The target is the small ribosomal subunit protein uS17c. The binding site centres on its C-terminal strand and tail, together with a neighbouring loop.

Target sequence: MRQNFVGMVVSNAMEKTVKVKVIRQKLHPIVLKTMKTHKNYLAHDENQLCALGDVVRIEACRPLSKHKKFSVAEIVQSKKV

The binder is an antibody Fv with heavy (HC) and light (LC) chains, starting from: VH: QVQLQESGPGLVAPSQSLSITCTVSGFSLTIYDVNWVRQPPGKGLEWLGMIYYDGDTRYNSALKSRLSISKDNSKSQVFLKMNSLHTDDTARYYCARSSGSYLAYWGQGTTLTVSS VL: DIVLTQSPASLSASVGETVTITCRASGNVGNRLAWYQQKQGKSPQLLVYYAKVLADGVPSRFSGSGSGTQYSLKINSLQPEDFGSYYCQHYYVTPYTFGGGTKLEIK

Numbering is sequential along each chain, and residues without a chain label belong to the target. The site includes R57 and E74 to Q77 in strands, the loop residues N47 and L49, and the tail from S78 to V81. All structures and binding effects here are computed and have yet to be tested by experiment. Each candidate is compared with its parent, the best design up to that point.

## Candidate 1

HC Y52->T replaces a CDR-H2 tyrosine that lies against K80 and hydrogen-bonds to the V81 backbone, while HC S101->Y enlarges a CDR-H3 residue that grazes S78. The variant is expected to bind more weakly than the parent. No reliable complex emerges. Threonine is probably too short to stand in for tyrosine, though either substitution could be responsible.

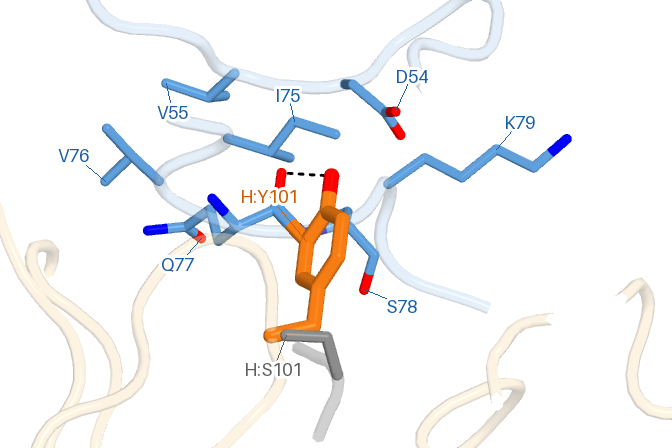
HC S101->Y, with the old side chain in gray, the new one in orange and target residues, including I75 to K79, in blue. These views use one predicted model apiece and draw its polar contacts as dashes; the discussion ignores those that don't recur across predictions.

## Candidate 2

HC Y53->L removes a CDR-H2 ring resting on Q77 and K80, and HC L103->S alters a CDR-H3 residue with no stable target contact. Against the parent, the prediction is weaker binding. The binding geometry is uncertain, but leucine may cover those long target side chains less well, or serine may give CDR-H3 less support.

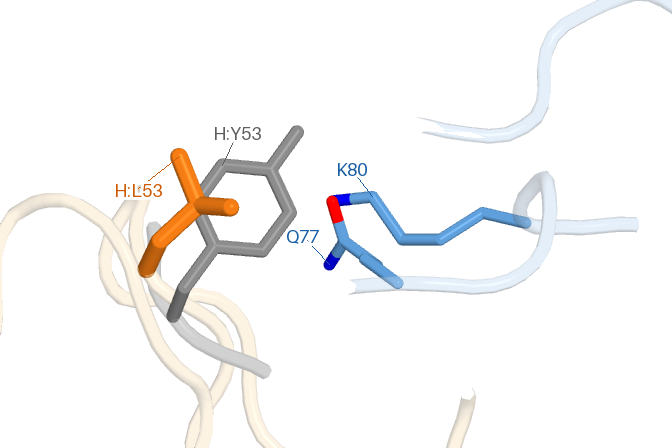
HC Y53->L beside target Q77 and K80.

## Candidate 3

HC Y32->R changes a CDR-H1 residue in light contact with E74 and V76, and HC R58->V changes a CDR-H2 residue that skims K80 and V81. Swapping in the pair is predicted to leave the Fv a weaker binder. Arginine could in principle pair with E74, but there is no dependable structure to show this or explain the decline.

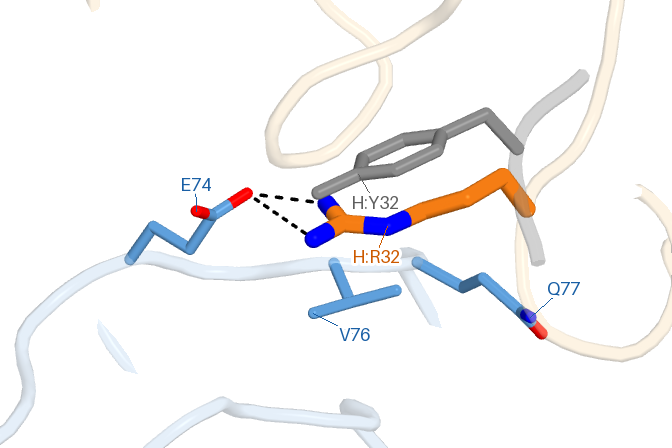
HC Y32->R near target E74, V76 and Q77.

## Candidate 4

HC Y32->T shortens the residue near E74 and V76. HC S99->L replaces a CDR-H3 serine that hydrogen-bonds to the V76 backbone, contacts Q77 and pairs backbone to backbone with S78. Incorporating both reduces predicted affinity. The complex is poorly defined; leucine lacks serine's hydroxyl and may crowd the strand, although its effect is not isolated.

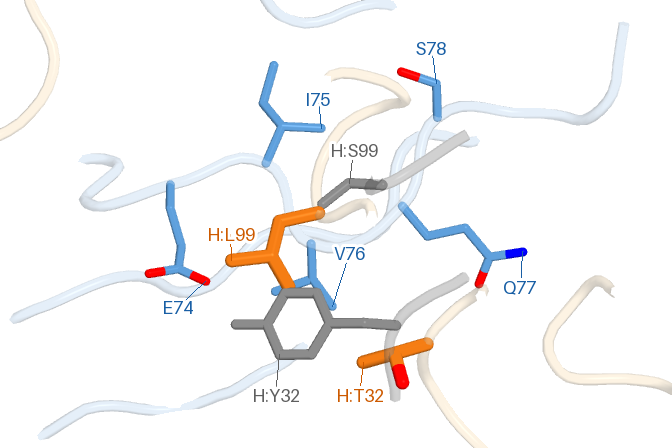
HC S99->L and HC Y32->T along target E74 to S78.

## Candidate 5

HC I31->L reshapes a CDR-H1 residue that brushes V76 and Q77, and HC S101->L replaces the serine at the edge of S78. In the model, the pair greatly improves binding, and this candidate becomes the parent.

The HC L31 backbone hydrogen-bonds to Q77, and HC L101 settles against I75 and S78. LC Y49 now reaches L49, and LC Y96 reaches V81. HC D33 and HC G100 lose their hydrogen bonds to Q77, and LC Y50 leaves I75. Better burial of nonpolar surface plausibly outweighs these losses, but neither substitution can be credited alone.

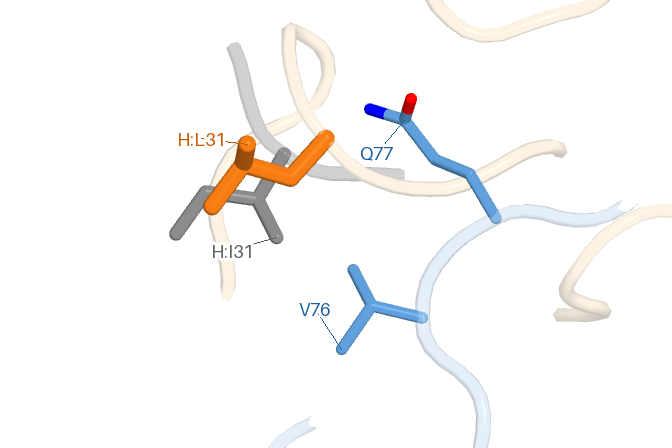
HC I31->L next to target V76 and Q77.

## Candidate 6

HC L31->I reverts the residue whose backbone bonds to Q77, HC L101->A trims the side chain on I75 and S78, and LC Y91->K changes a CDR-L3 residue marginally touching V81. The variant is expected to bind far more weakly than the parent. It cannot be placed reliably on the target. Removing both leucines may undo the preceding gain, and lysine adds charge near a nonpolar side chain.

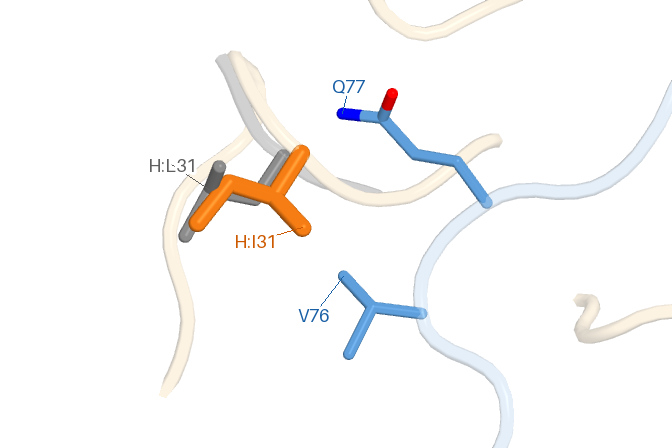
HC L31->I near target V76 and Q77, with the variant overlaid on the parent's pose.

## Candidate 7

In the current parent, HC S99 contacts V76 and hydrogen-bonds to the backbone of I75, V76 and S78. HC S99->N is combined with LC V53->F, at a CDR-L2 contact with N47, and LC V93->G, on the fringe of V81. Relative to the parent, computed binding is much weaker. With no trustworthy pose the cause is open: the larger residues may not fit, and glycine may loosen CDR-L3.

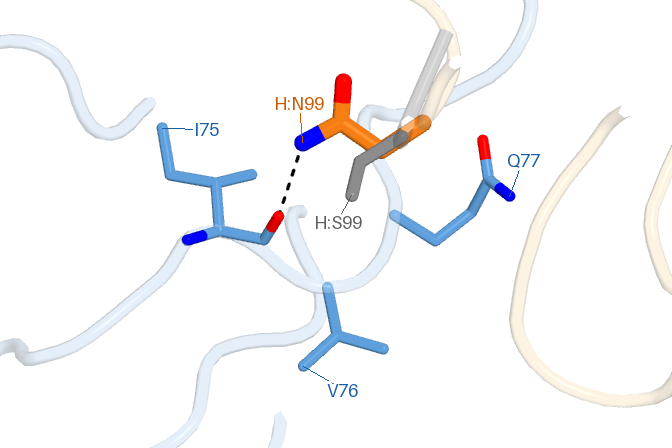
HC S99->N beside target I75, V76 and Q77.

## Candidate 8

HC D54->R reverses a CDR-H2 charge that forms a salt bridge with K80, and LC Y50->H changes the CDR-L2 ring lying on L49. Swapping these in is predicted to make a far weaker binder. The complex is unresolved. Repulsion between arginine and K80 is a likely contributor, and the more polar histidine may suit L49 less well.

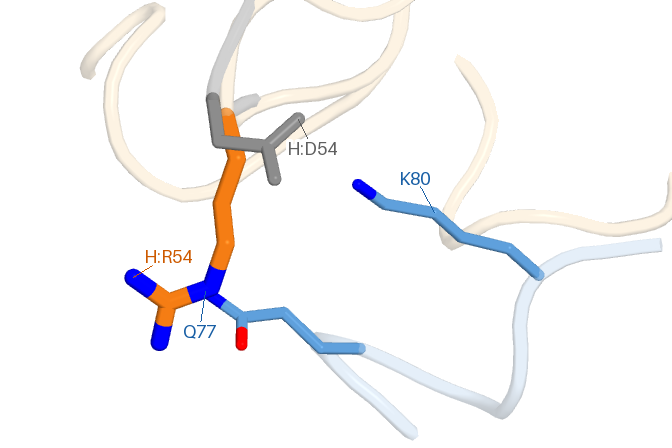
HC D54->R near target Q77 and K80, with the variant overlaid on the parent's pose.

## Candidate 9

HC L101->Y puts a ring where leucine meets I75 and S78, and LC V53->T adds a hydroxyl at the N47 contact. Incorporating them sharply reduces modelled affinity. No convincing pose is found. Tyrosine at HC 101 also features in candidate 1 and may be too bulky, but it is not tested alone in either case.

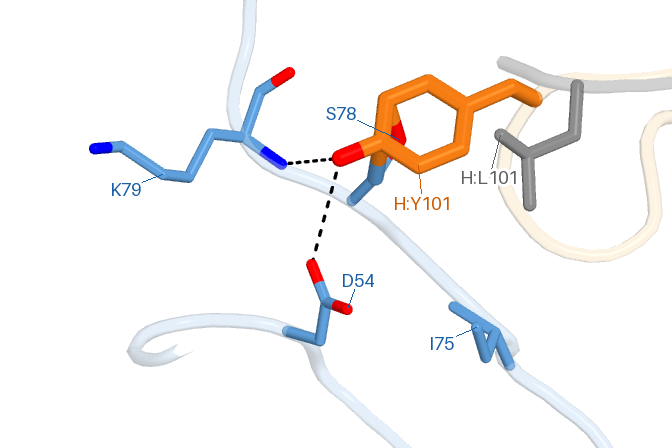
HC L101->Y among target D54, I75, S78 and K79.

## Candidate 10

LC Y50->F removes only the hydroxyl from the ring that rests on L49. This appears to have essentially no effect on predicted binding, and the parent is retained. Phenylalanine keeps the L49 contact, which suggests that this nonpolar target side chain has little use for the hydroxyl.

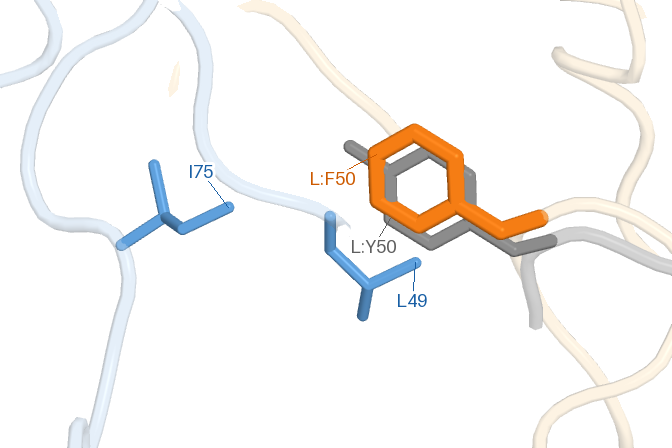
LC Y50->F beside target L49 and I75.

## Candidate 11

HC S99->R replaces the serine bonded to the strand backbone. In CDR-L3, LC Y92->I changes a residue that grazes V81, and LC Y96->N removes a ring packed against it. The variant is expected to show far weaker binding than the parent. Its placement is uncertain, but arginine may be too long for the close approach to the strand, and asparagine would probably shield V81 poorly.

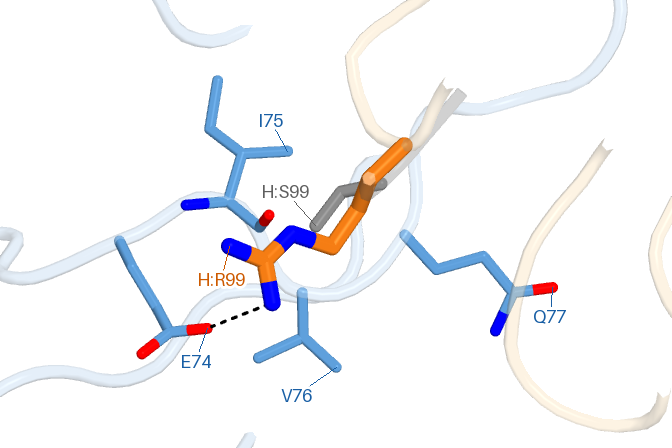
HC S99->R alongside target E74 to Q77.

## Candidate 12

LC Y96->F takes the hydroxyl off the ring in contact with V81. Compared with the parent, the variant is predicted to bind more tightly, and it is carried forward. LC F96 stays on V81 and HC L101 now joins it, while HC D56 loses its packing against K80 but keeps the salt bridge. A more uniformly nonpolar surround probably suits the terminal valine.

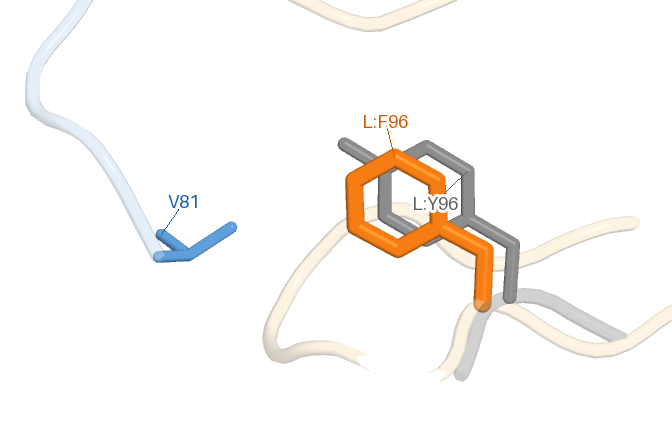
LC Y96->F against target V81.

## Candidate 13

HC Y52->D removes the tyrosine that engages K80 and the V81 backbone, HC D56->W removes a salt-bridge partner of K80, and LC Y91->M alters a slight contact with V81. Together they are predicted to leave a much weaker binder. No reliable structure is obtained, but disruption of the aromatic and acidic CDR-H2 cluster around K80 is a reasonable explanation.

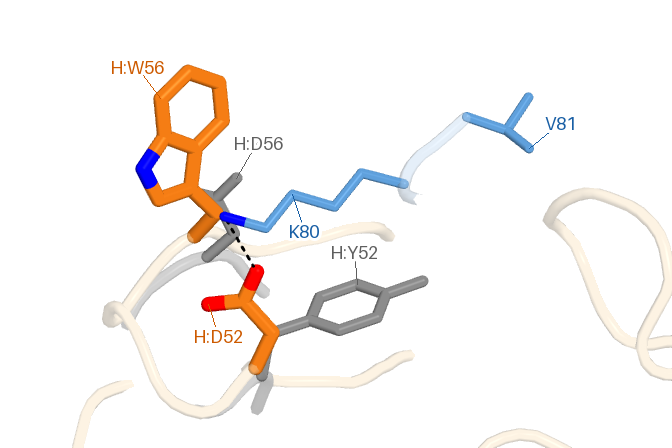
HC Y52->D and HC D56->W around target K80 and V81.

## Candidate 14

HC Y32->A truncates a tyrosine that, in the current parent, hydrogen-bonds to E74 and lies across E74 and V76. Incorporating it greatly lowers computed affinity.

Alanine makes no lasting target contact. Also lost are the HC L31 backbone bond to Q77, the HC R97 salt bridge with E74 and the HC G100 backbone pairing with I75. The tyrosine therefore seems both to grip the strand and to hold neighbouring parts of CDR-H1 and CDR-H3 against it.

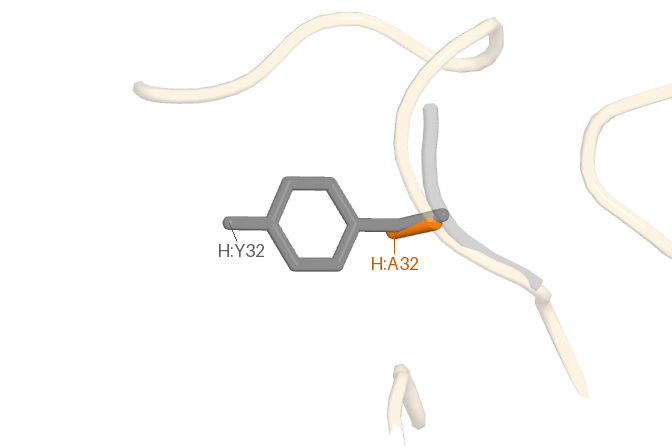
HC Y32->A, with the parent overlaid on the variant's pose and no target residue near enough to draw.

## Candidate 15

HC Y32->H changes the ring on E74 and V76, and HC Y53->E replaces the ring on Q77 and K80. LC T94->N alters a CDR-L3 residue that touches V81 and hydrogen-bonds to its backbone. In the model, the combination severely impairs binding. The geometry is indeterminate; any attraction between glutamate and K80 presumably fails to offset the lost tyrosine and threonine contacts.

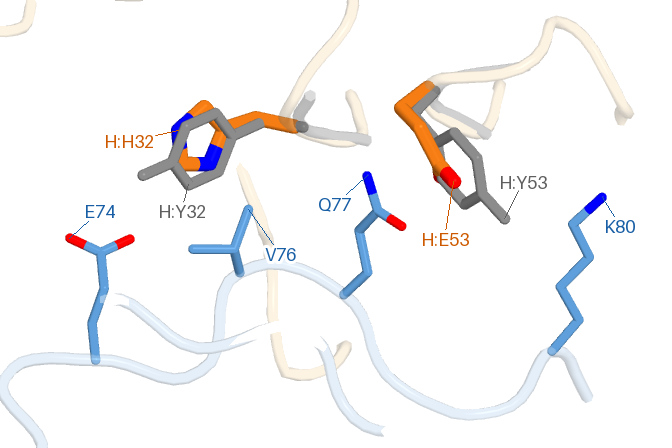
HC Y53->E and HC Y32->H near target E74, V76, Q77 and K80, with the variant overlaid on the parent's pose.

## Candidate 16

HC Y52->L replaces the tyrosine at K80 and V81, HC R97->E reverses the CDR-H3 charge paired with E74, and LC V53->I enlarges the residue touching N47. The variant is expected to bind far more weakly than the parent. There is no dependable pose, but glutamate would likely repel E74, and a leucine side chain cannot hydrogen-bond to V81.

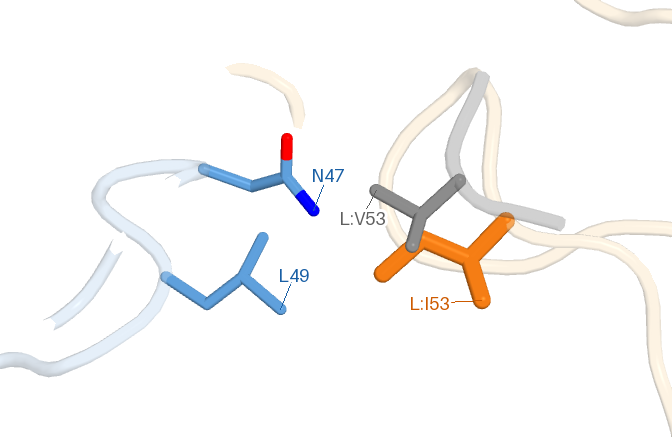
LC V53->I beside target N47 and L49.

## Candidate 17

HC D33->N neutralizes a CDR-H1 residue that no longer has a stable target contact. HC Y53->W enlarges the ring on Q77 and K80, and LC Y50->F again removes the hydroxyl from the ring on L49. Against the parent, predicted binding is tighter, and all three substitutions are kept.

HC N33 still has no lasting contact, HC W53 retains Q77 and K80, and LC F50 spans L49 and I75. HC D56 regains its packing against K80, HC S99 meets E74, and HC G100 pairs with the V76 backbone. Since LC Y50->F alone is neutral in an earlier parent, the broader tryptophan or the removed charge may help the Fv seat more closely, but their contributions cannot be separated.

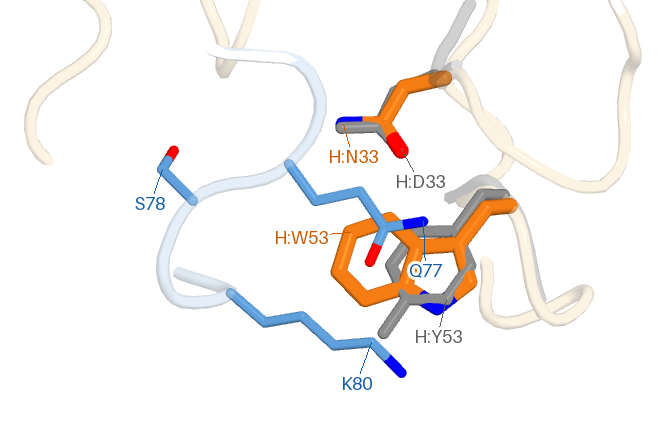
HC Y53->W and HC D33->N near target Q77, S78 and K80.

## The resulting design

Candidate 17 is the best design overall and is predicted to bind far more strongly than the starting Fv. It carries HC I31->L, HC D33->N, HC Y53->W, HC S101->L, LC Y50->F and LC Y96->F, and its interface is modelled with confidence.

Final sequence: VH: QVQLQESGPGLVAPSQSLSITCTVSGFSLTLYNVNWVRQPPGKGLEWLGMIYWDGDTRYNSALKSRLSISKDNSKSQVFLKMNSLHTDDTARYYCARSSGLYLAYWGQGTTLTVSS VL: DIVLTQSPASLSASVGETVTITCRASGNVGNRLAWYQQKQGKSPQLLVYFAKVLADGVPSRFSGSGSGTQYSLKINSLQPEDFGSYYCQHYYVTPFTFGGGTKLEIK

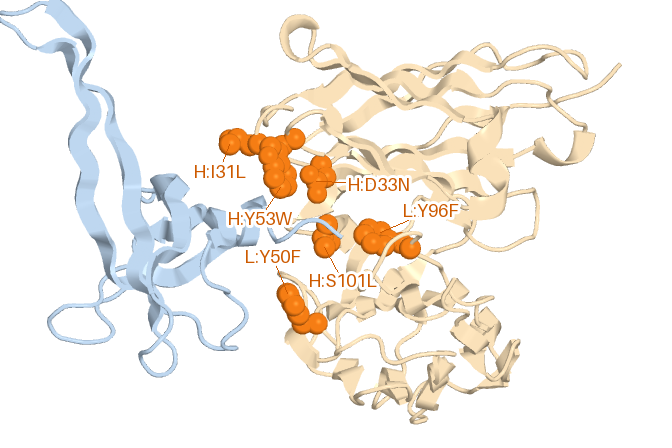
The whole final complex, with the target in pale blue, the binder in pale orange and side chains that differ from the start as orange spheres.

## What the predictions favor

Along the strand from E74 to Q77, the predictions favor a close fit rich in hydrogen bonds. Tyrosine at HC 32 has the clearest support, since its removal is tested alone. Arginine at HC 97 and a small serine at HC 99 engage E74, the HC G100 backbone pairs with I75 and V76, and the HC L31 backbone bonds to Q77.

At the tail, K80 is best served by aromatic rings and negative charge, which suit its long carbon chain and charged tip: tyrosine at HC 52, tryptophan or tyrosine at HC 53, and aspartates at HC 54 and HC 56. The V81 side chain favors nonpolar neighbours, HC L101 and LC F96, while HC Y52, HC R58 and LC T94 hydrogen-bond to its backbone. On the adjacent patch, phenylalanine or tyrosine at LC 50 covers L49, and valine at LC 53 meets N47 and L49.

The predictions argue against shrinking HC Y32. They also disfavor reversing the charge at HC 54 or HC 97, enlarging HC S99, placing tyrosine at HC 101 and removing the rings at HC 52 or HC 53, although these warnings rest on combined substitutions and are less certain.